Designing an antibody Fv against a NIPSNAP domain-containing protein

A helical surface that mixes glutamates with exposed leucine, methionine and proline poses a problem: a binder has to cover the greasy side chains without stripping water from the acids and leaving them unpartnered. Such was the site on this target, a NIPSNAP domain-containing protein from Actinomycetota. All structures and binding outcomes here were computed by a predictive model, not measured.

Target sequence: MGITAVTTWECTPASLPVLVEGSREAAPLHESMGAKNARLLRDSHGSNTVAHYALDFDSHEAYGAFIDAMRAHEWWSQLEAAVAEAHPNVLLKGTTVYYDVLSG

Starting Fv: VH: EVQLQESGPSLVKPSQTLSLTCSVTGDSVTNNYWSWIRKFPGNKLEYMGYILINGSTRYHPSLKSRISITRDTSKNQYYLQLNSVTTEDTATYYCASHWRGVWGAGTTVTVSS VL: DIVLTQSPATLSVTPGDSVSLSCRASQSVLGLVHWYQQKSHESPRLLIKYSKYRESGIPSRFSGSGSGTDFTLSINSVETEDFGMYFCQQSFDSNKTFGGGTKLEIK

Predicted structure:
Amino acid sequence: MGITAVTTWECTPASLPVLVEGSREAAPLHESMGAKNARLLRDSHGSNTVAHYALDFDSHEAYGAFIDAMRAHEWWSQLEAAVAEAHPNVLLKGTTVYYDVLSG
Amino acid sequence: EVQLQESGPSLVKPSQTLSLTCSVTGDSVTNNYWSWIRKFPGNKLEYMGYILINGSTRYHPSLKSRISITRDTSKNQYYLQLNSVTTEDTATYYCASHWRGVWGAGTTVTVSS
Amino acid sequence: DIVLTQSPATLSVTPGDSVSLSCRASQSVLGLVHWYQQKSHESPRLLIKYSKYRESGIPSRFSGSGSGTDFTLSINSVETEDFGMYFCQQSFDSNKTFGGGTKLEIK
């Protein structure tokens, strides 16, 4: 019954370290807001310019509570400012929410 | 290695402005949230305010009318100004890195005639 | 305003004892509580962030737990260098409020 939210990023190779460090710092914050198993994934056989930041949740309710808490926190406005400053070297492409049909 | 060092006067007269400087080494002043925190006699800590990565500031509501936090990227420093001080502002003042958990050594400021 | 209440105010122990320090928030702060140690004549040192994540270089005898309103810092087998003040802090809102502290002292 797991939910996985995947945020897709596109960045230049030179900007990847910025995304990696930003994700490493954000993961404990996101987990303190109810997310689980934060990870930043690269396509091992595909584009070197795409990365996926994935968070797990026990339910859609938990995901919704996380979004409300995250959007209300000052971290969100700082993320928005950082993304605007880094444009177009780091692009936030979107978030897709998946339901894990194998876990039940 | 990130290091923070406070500098400024140790004695300030009531009604004057307290001005402190935090010198940052090992990181850029634009790469983090940078804070001012003070410890009163009796071991009470107060988070006074901070400057965010984009340069905006957040201040404790009790200080909002008297406090200013600014930074100078060319000197890699950030500053505290606290106006209209009273003896109740006597404390040890720390600069601190919000996300790194690193504090300066602290500077004790006495407000006295 | 969010208030953090730490208890006990003073905890007297013998080296080797295991202890728990409490921090209670006046409203839910999710997992956004951090723990600091301050020894005499030193700056505070961050021990635990986000309730349970031990900082690099902090001995494994320190651990944290809790979410919502109730938080605990545990020290397994207190050592002589552990005596001093312990503060919790919330980062749920911009006030970043500290608790009043717990003094850990030798019995």

Numbering is sequential along each chain. Binder residues are marked HC (heavy chain) or LC (light chain), and unmarked residues are the target's. In the starting Fv, the first lead, the LC covered the target from P28 to M33, the HC reached E25 and Q78, and both chains met at E74.

Predicted binding after HC L52S/I53L with LC G31D was far worse than that of the current lead. HC L52 had rested against Q78, HC I53 had made a backbone hydrogen bond to it, and LC G31 had bonded main chain to main chain with S32. The variant could not be placed reliably, and no single replacement could be blamed.

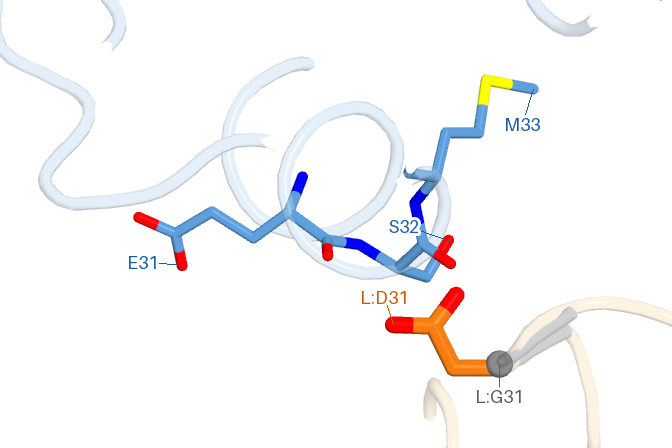
LC G31D overlaid on the earlier pose near target E31, S32 and M33, with the old side chain gray, the new one orange and the target blue. Here and below, any dashes link polar atoms that lie close in one sampled model; a bond that most other predictions lack is treated as absent in the text.

Next to the current lead, the LC L30V design was predicted to bind far worse. The leucine had lain against M33, and the variant found no dependable binding mode. A shorter, beta-branched side chain may have fitted this version of the loop poorly.

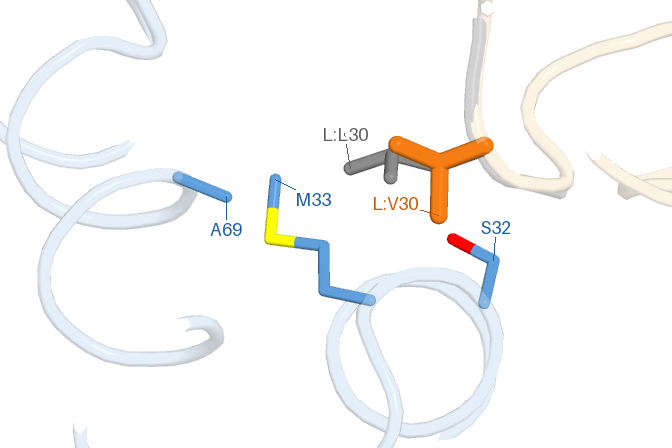
LC L30V overlaid on the earlier pose, with target S32, M33 and A69.

Introducing HC N54S with LC F92Y/K96R greatly weakened modelled binding. HC N54 had contacted Q78 and A81, LC F92 had grazed H73, and LC K96 had formed a salt bridge with E74. Conservative as the replacements looked, they left the complex too uncertain to interpret.

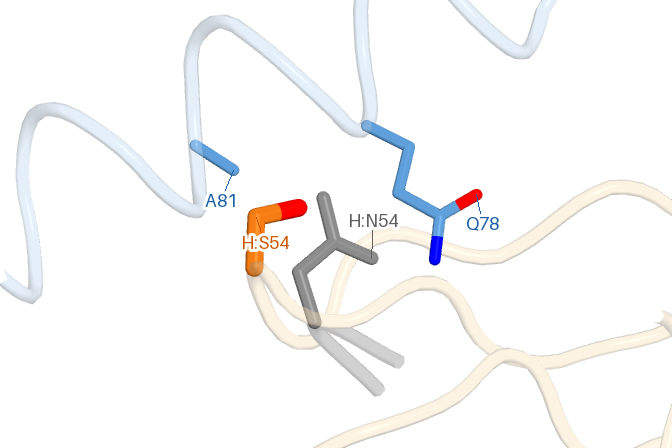
HC N54S beside target Q78 and A81.

The binder was next changed by HC I53E with LC G31H/Y50N, and a large predicted impairment followed, with no trustworthy pose. LC Y50 had spread its ring over P28, L29 and S32, which asparagine could hardly do, although the other positions had held backbone bonds to Q78 and S32 and may have mattered too.

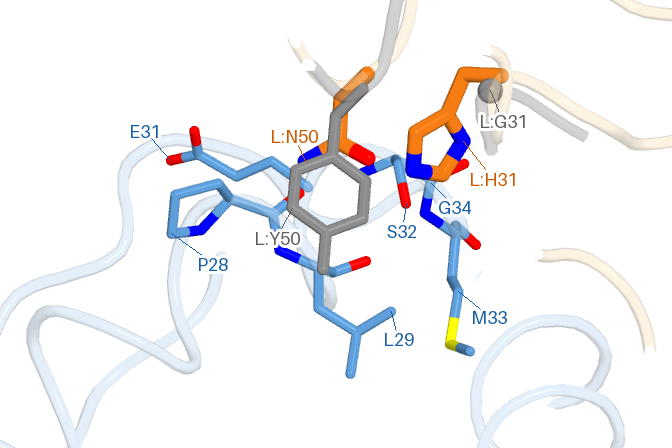
LC Y50N and G31H overlaid on the earlier pose, near target P28, L29 and S32.

With LC Y53Q, binding was expected to be severely compromised. The tyrosine had leaned on P28 while hydrogen bonding to E31. The new contacts were unresolved, but since glutamine can also hydrogen bond, the ring's shape and reach were probably what went missing.

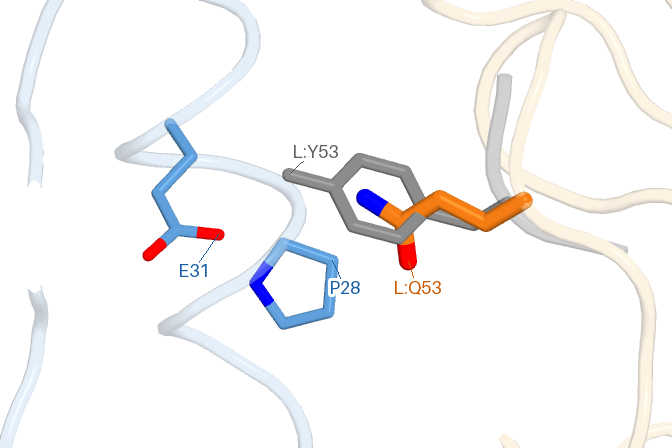
LC Y53Q beside target P28 and E31.

Computed binding after LC L30G/Y53K/S94Y fell far below that of the current lead, and no clear complex emerged. The design removed the side chains covering M33 and P28 and added bulk where LC S94 had skimmed E74. Any attraction between the new lysine and E31 was apparently insufficient.

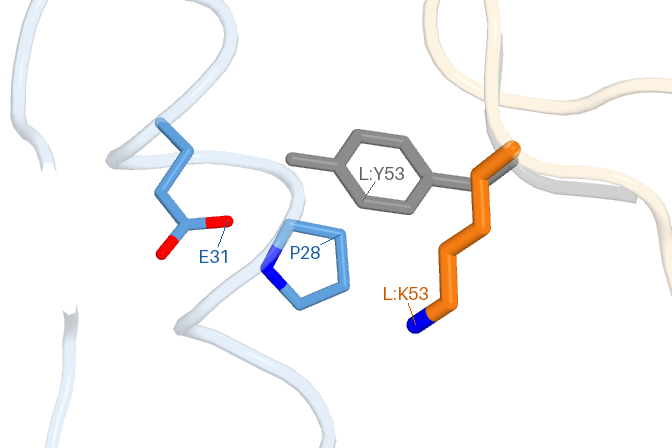
LC Y53K overlaid on the earlier pose, with target P28 and E31.

Compared with the current lead, HC Y33W with LC Y53A/F92L bound worse in the prediction. Tryptophan kept the packing against E74 and Q78, and LC L92 brushed H73 as phenylalanine had. LC A53 lost the bond to E31 and scarcely reached P28, making it the likeliest cause.

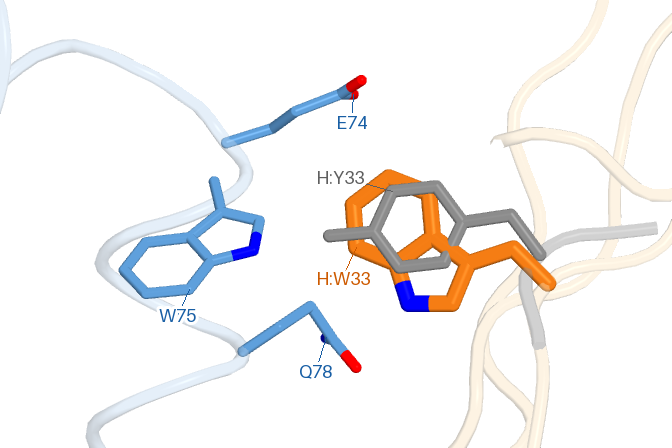
HC Y33W beside target E74, W75 and Q78.

When HC Y33F was introduced alone, modelled binding weakened sharply. The tyrosine had packed against E74 and Q78, and removing just its hydroxyl left no reliable pose. The contacts did not explain this, though a polar group may suit such polar neighbours.

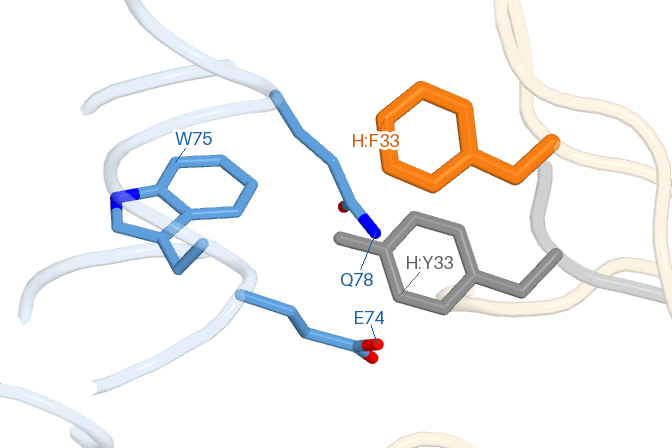
HC Y33F beside target E74, W75 and Q78.

The next change was LC G31H by itself, and what followed was a large predicted loss, with the placement uncertain. Glycine had bonded to the backbone of S32, a close approach that a side chain might obstruct.

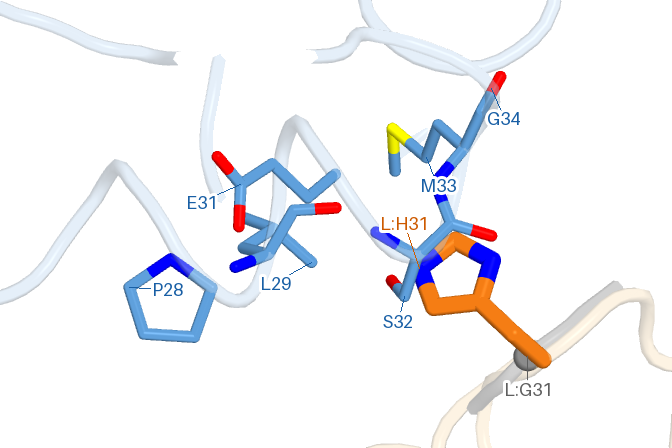
LC G31H overlaid on the earlier pose, near target E31, S32 and M33.

With HC W99R and LC L32V/D93Y, binding was expected to improve, and this design became the current lead. HC W99 had made no lasting contact, whereas arginine formed a salt bridge with E25. LC V32 kept L29 and M33 but gave up S32, and LC 93 engaged the target neither before nor after. Elsewhere, LC F92 settled against M33 and A69, and HC N54 gained a hydrogen bond to Q78. The new charge pair was a plausible contributor, but it was not tested alone.

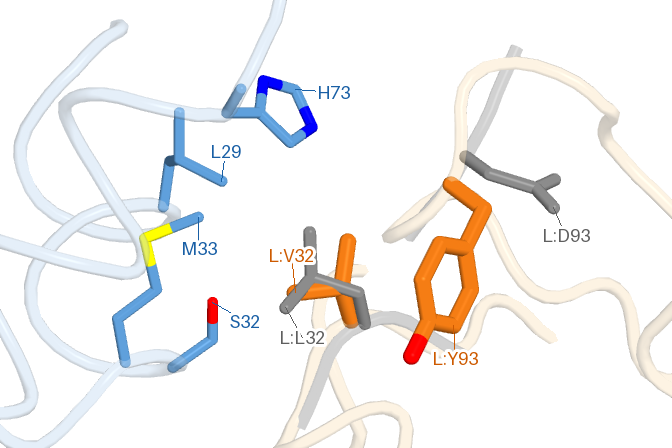
LC L32V and D93Y, with target L29, S32, M33 and H73.

Predicted binding after HC R58K with LC G31K/S91G was far worse than that of this new lead, and the pose was unresolved. HC R58 had only brushed S77, so suspicion fell more on the LC positions, whose backbones had bonded to S32 and H73.

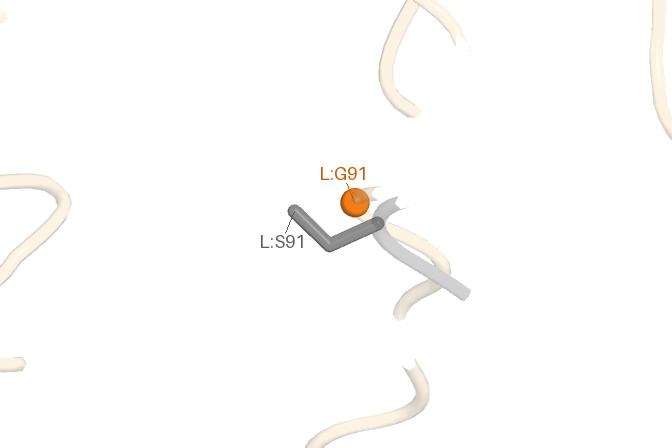
LC S91G, with no target residue near enough to be drawn.

Beside the current lead, HC I53Y with LC Y53V/E55M was computed to bind far worse, without a credible pose. LC E55 had made no stable contact. Losing the LC Y53 contacts with P28 and E31 could account for the result, as could added bulk where HC I53 had bonded to Q78.

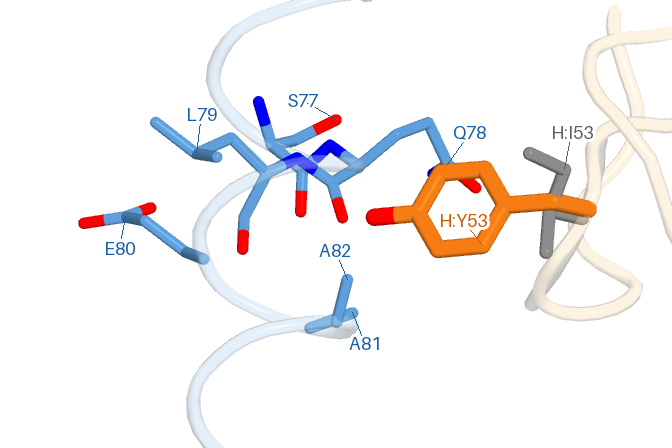
HC I53Y overlaid on the earlier pose, near target S77, Q78 and A81.

Introducing LC F92M improved predicted binding, and the replacement was carried forward. Methionine lay against M33 and A69 just as phenylalanine had. With the partners unchanged, the inference was that a flexible nonpolar chain fitted this patch more snugly than a rigid ring.

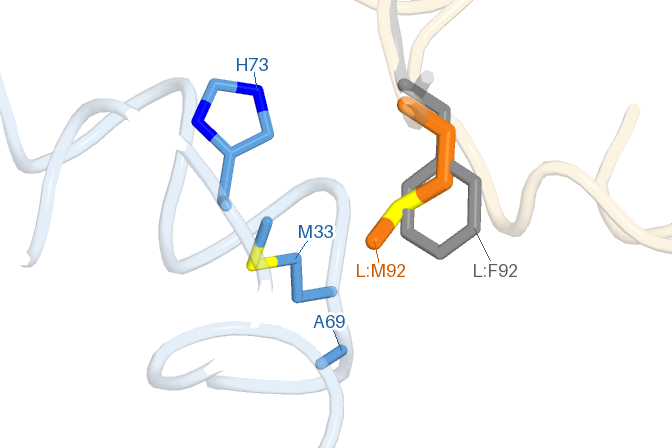
LC F92M beside target M33, A69 and H73.

The binder was then changed by HC Y33K with LC R54L/S91D, and the predicted enhancement made this the current lead. HC Y33, by then resting only on Q78, gave way to a lysine that packed against E74 and formed a salt bridge with it. LC D91 kept the backbone bond to H73 but put a like charge near E74, and LC 54 stayed out of contact. HC I53 gained packing on Q78 and HC R99 on E25, while HC N54 lost its bonds to Q78 and LC V32 left L29. The salt bridge may have outweighed these costs.

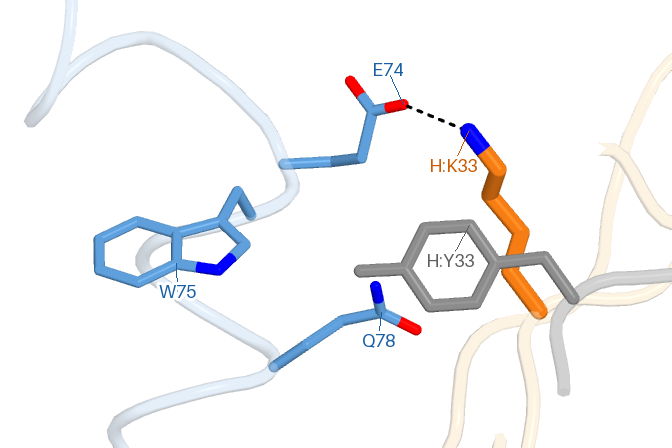
HC Y33K beside target E74, W75 and Q78.

With HC V29I and LC L30V/K96R, binding was expected to suffer. LC V30 still reached M33, LC R96 still paired with E74, and HC 29 remained off the interface. However, HC K33 traded its salt bridge for a hydrogen bond to Q78, and HC L52 and I53 lost packing on E74 and Q78, respectively. New hydrogen bonds from HC Y50 to those same residues apparently did not compensate. Perhaps the larger arginine disturbed the arrangement around E74.

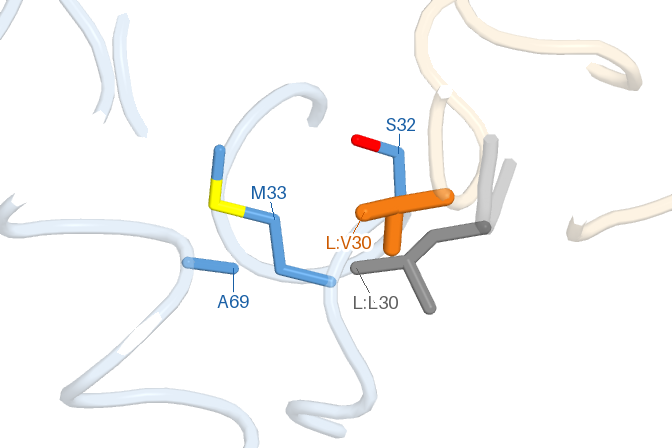
LC L30V beside target S32, M33 and A69.

Modelled binding after HC I53P was about on par with that of the current lead, which was kept. Proline took over the packing against Q78, while HC L52 slipped off Q78 and HC R99 lost its packing on E25, seemingly at little net cost.

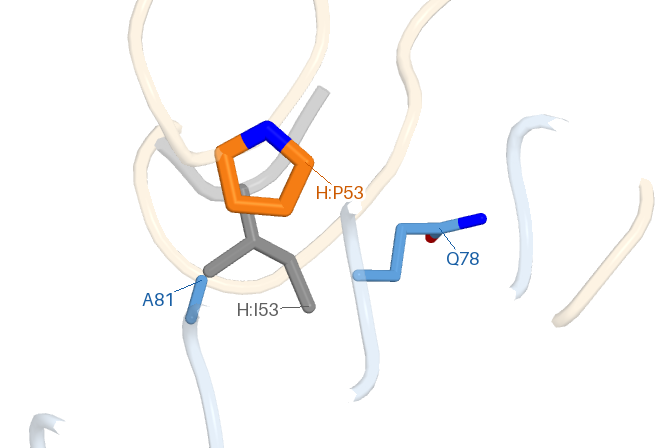
HC I53P beside target Q78 and A81.

Relative to the current lead, HC K33Y with LC N95P/K96R was predicted to bind worse. The restored tyrosine lay against E74 and Q78 but could not supply lysine's salt bridge. LC R96 kept its pairing with E74, and LC 95 stayed uninvolved. HC Y50 gained a bond to E74, while HC I53, HC R99 and LC V32 lost packing. This fitted a preference for positive charge at HC 33, though the LC replacements could share the blame.

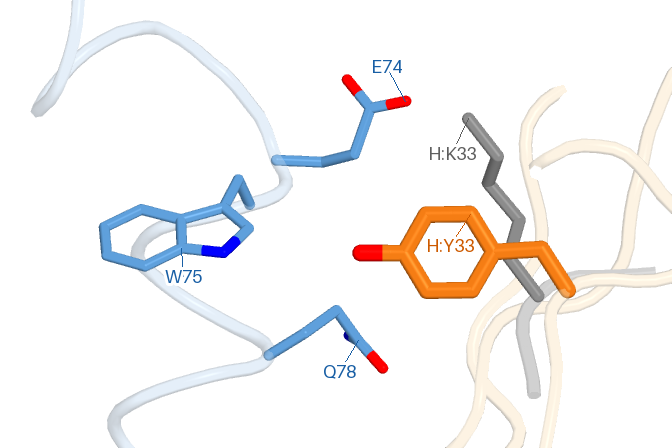
HC K33Y beside target E74, W75 and Q78.

When HC Y50A and LC Y50F/D91L were introduced, computed binding weakened greatly. LC F50 preserved the contacts with P28, L29 and S32, and LC L91 kept the bond to H73 while removing the charge near E74. HC A50, however, no longer reached E74, and HC L52 and I53 lost packing too. HC R58 gained a bond to S77 and LC V32 regained L29, but the missing HC ring probably counted for more.

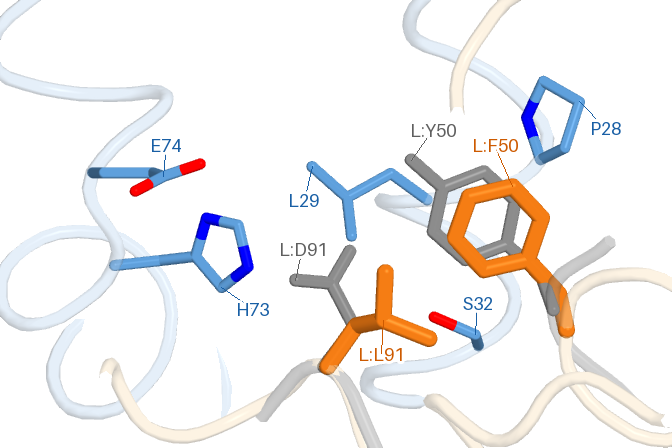
LC Y50F and D91L, with target P28, L29, S32, H73 and E74.

The best design overall carried HC Y33K/W99R and LC L32V/R54L/S91D/F92M/D93Y. It was predicted to bind far better than the starting Fv, with a confidently modelled interface.

Final sequence: VH: EVQLQESGPSLVKPSQTLSLTCSVTGDSVTNNKWSWIRKFPGNKLEYMGYILINGSTRYHPSLKSRISITRDTSKNQYYLQLNSVTTEDTATYYCASHRRGVWGAGTTVTVSS VL: DIVLTQSPATLSVTPGDSVSLSCRASQSVLGVVHWYQQKSHESPRLLIKYSKYLESGIPSRFSGSGSGTDFTLSINSVETEDFGMYFCQQDMYSNKTFGGGTKLEIK

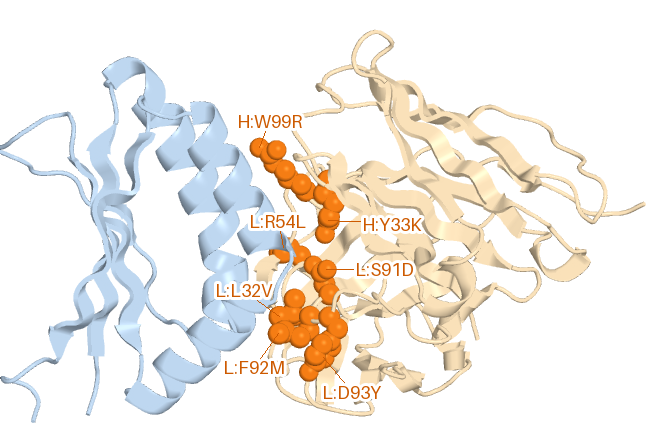
The final complex, with the target pale blue, the binder pale orange and side chains that differ from the start as orange spheres.

The predictions favor a binder that meets this target's acids with positive charge: lysines at HC 33 and LC 96 for E74, and arginine at HC 99 for E25, although none was tested in isolation. Around M33 they favor aliphatic side chains, namely LC L30, LC V32 and, on the clearest evidence, LC M92. Aromatic rings at LC 50 and LC 53 cover the P28 region, while HC Y50, L52 and I53 pack along E74 and Q78, with proline tolerated at HC 53. Backbone bonds from LC G31 to S32 and from LC 91 to H73 complete the interface. The predictions argue against adding a side chain at LC 31, replacing LC Y53, shortening LC L30 or placing phenylalanine at HC 33, and, more tentatively, against arginine at LC 96 or removing the ring of HC Y50.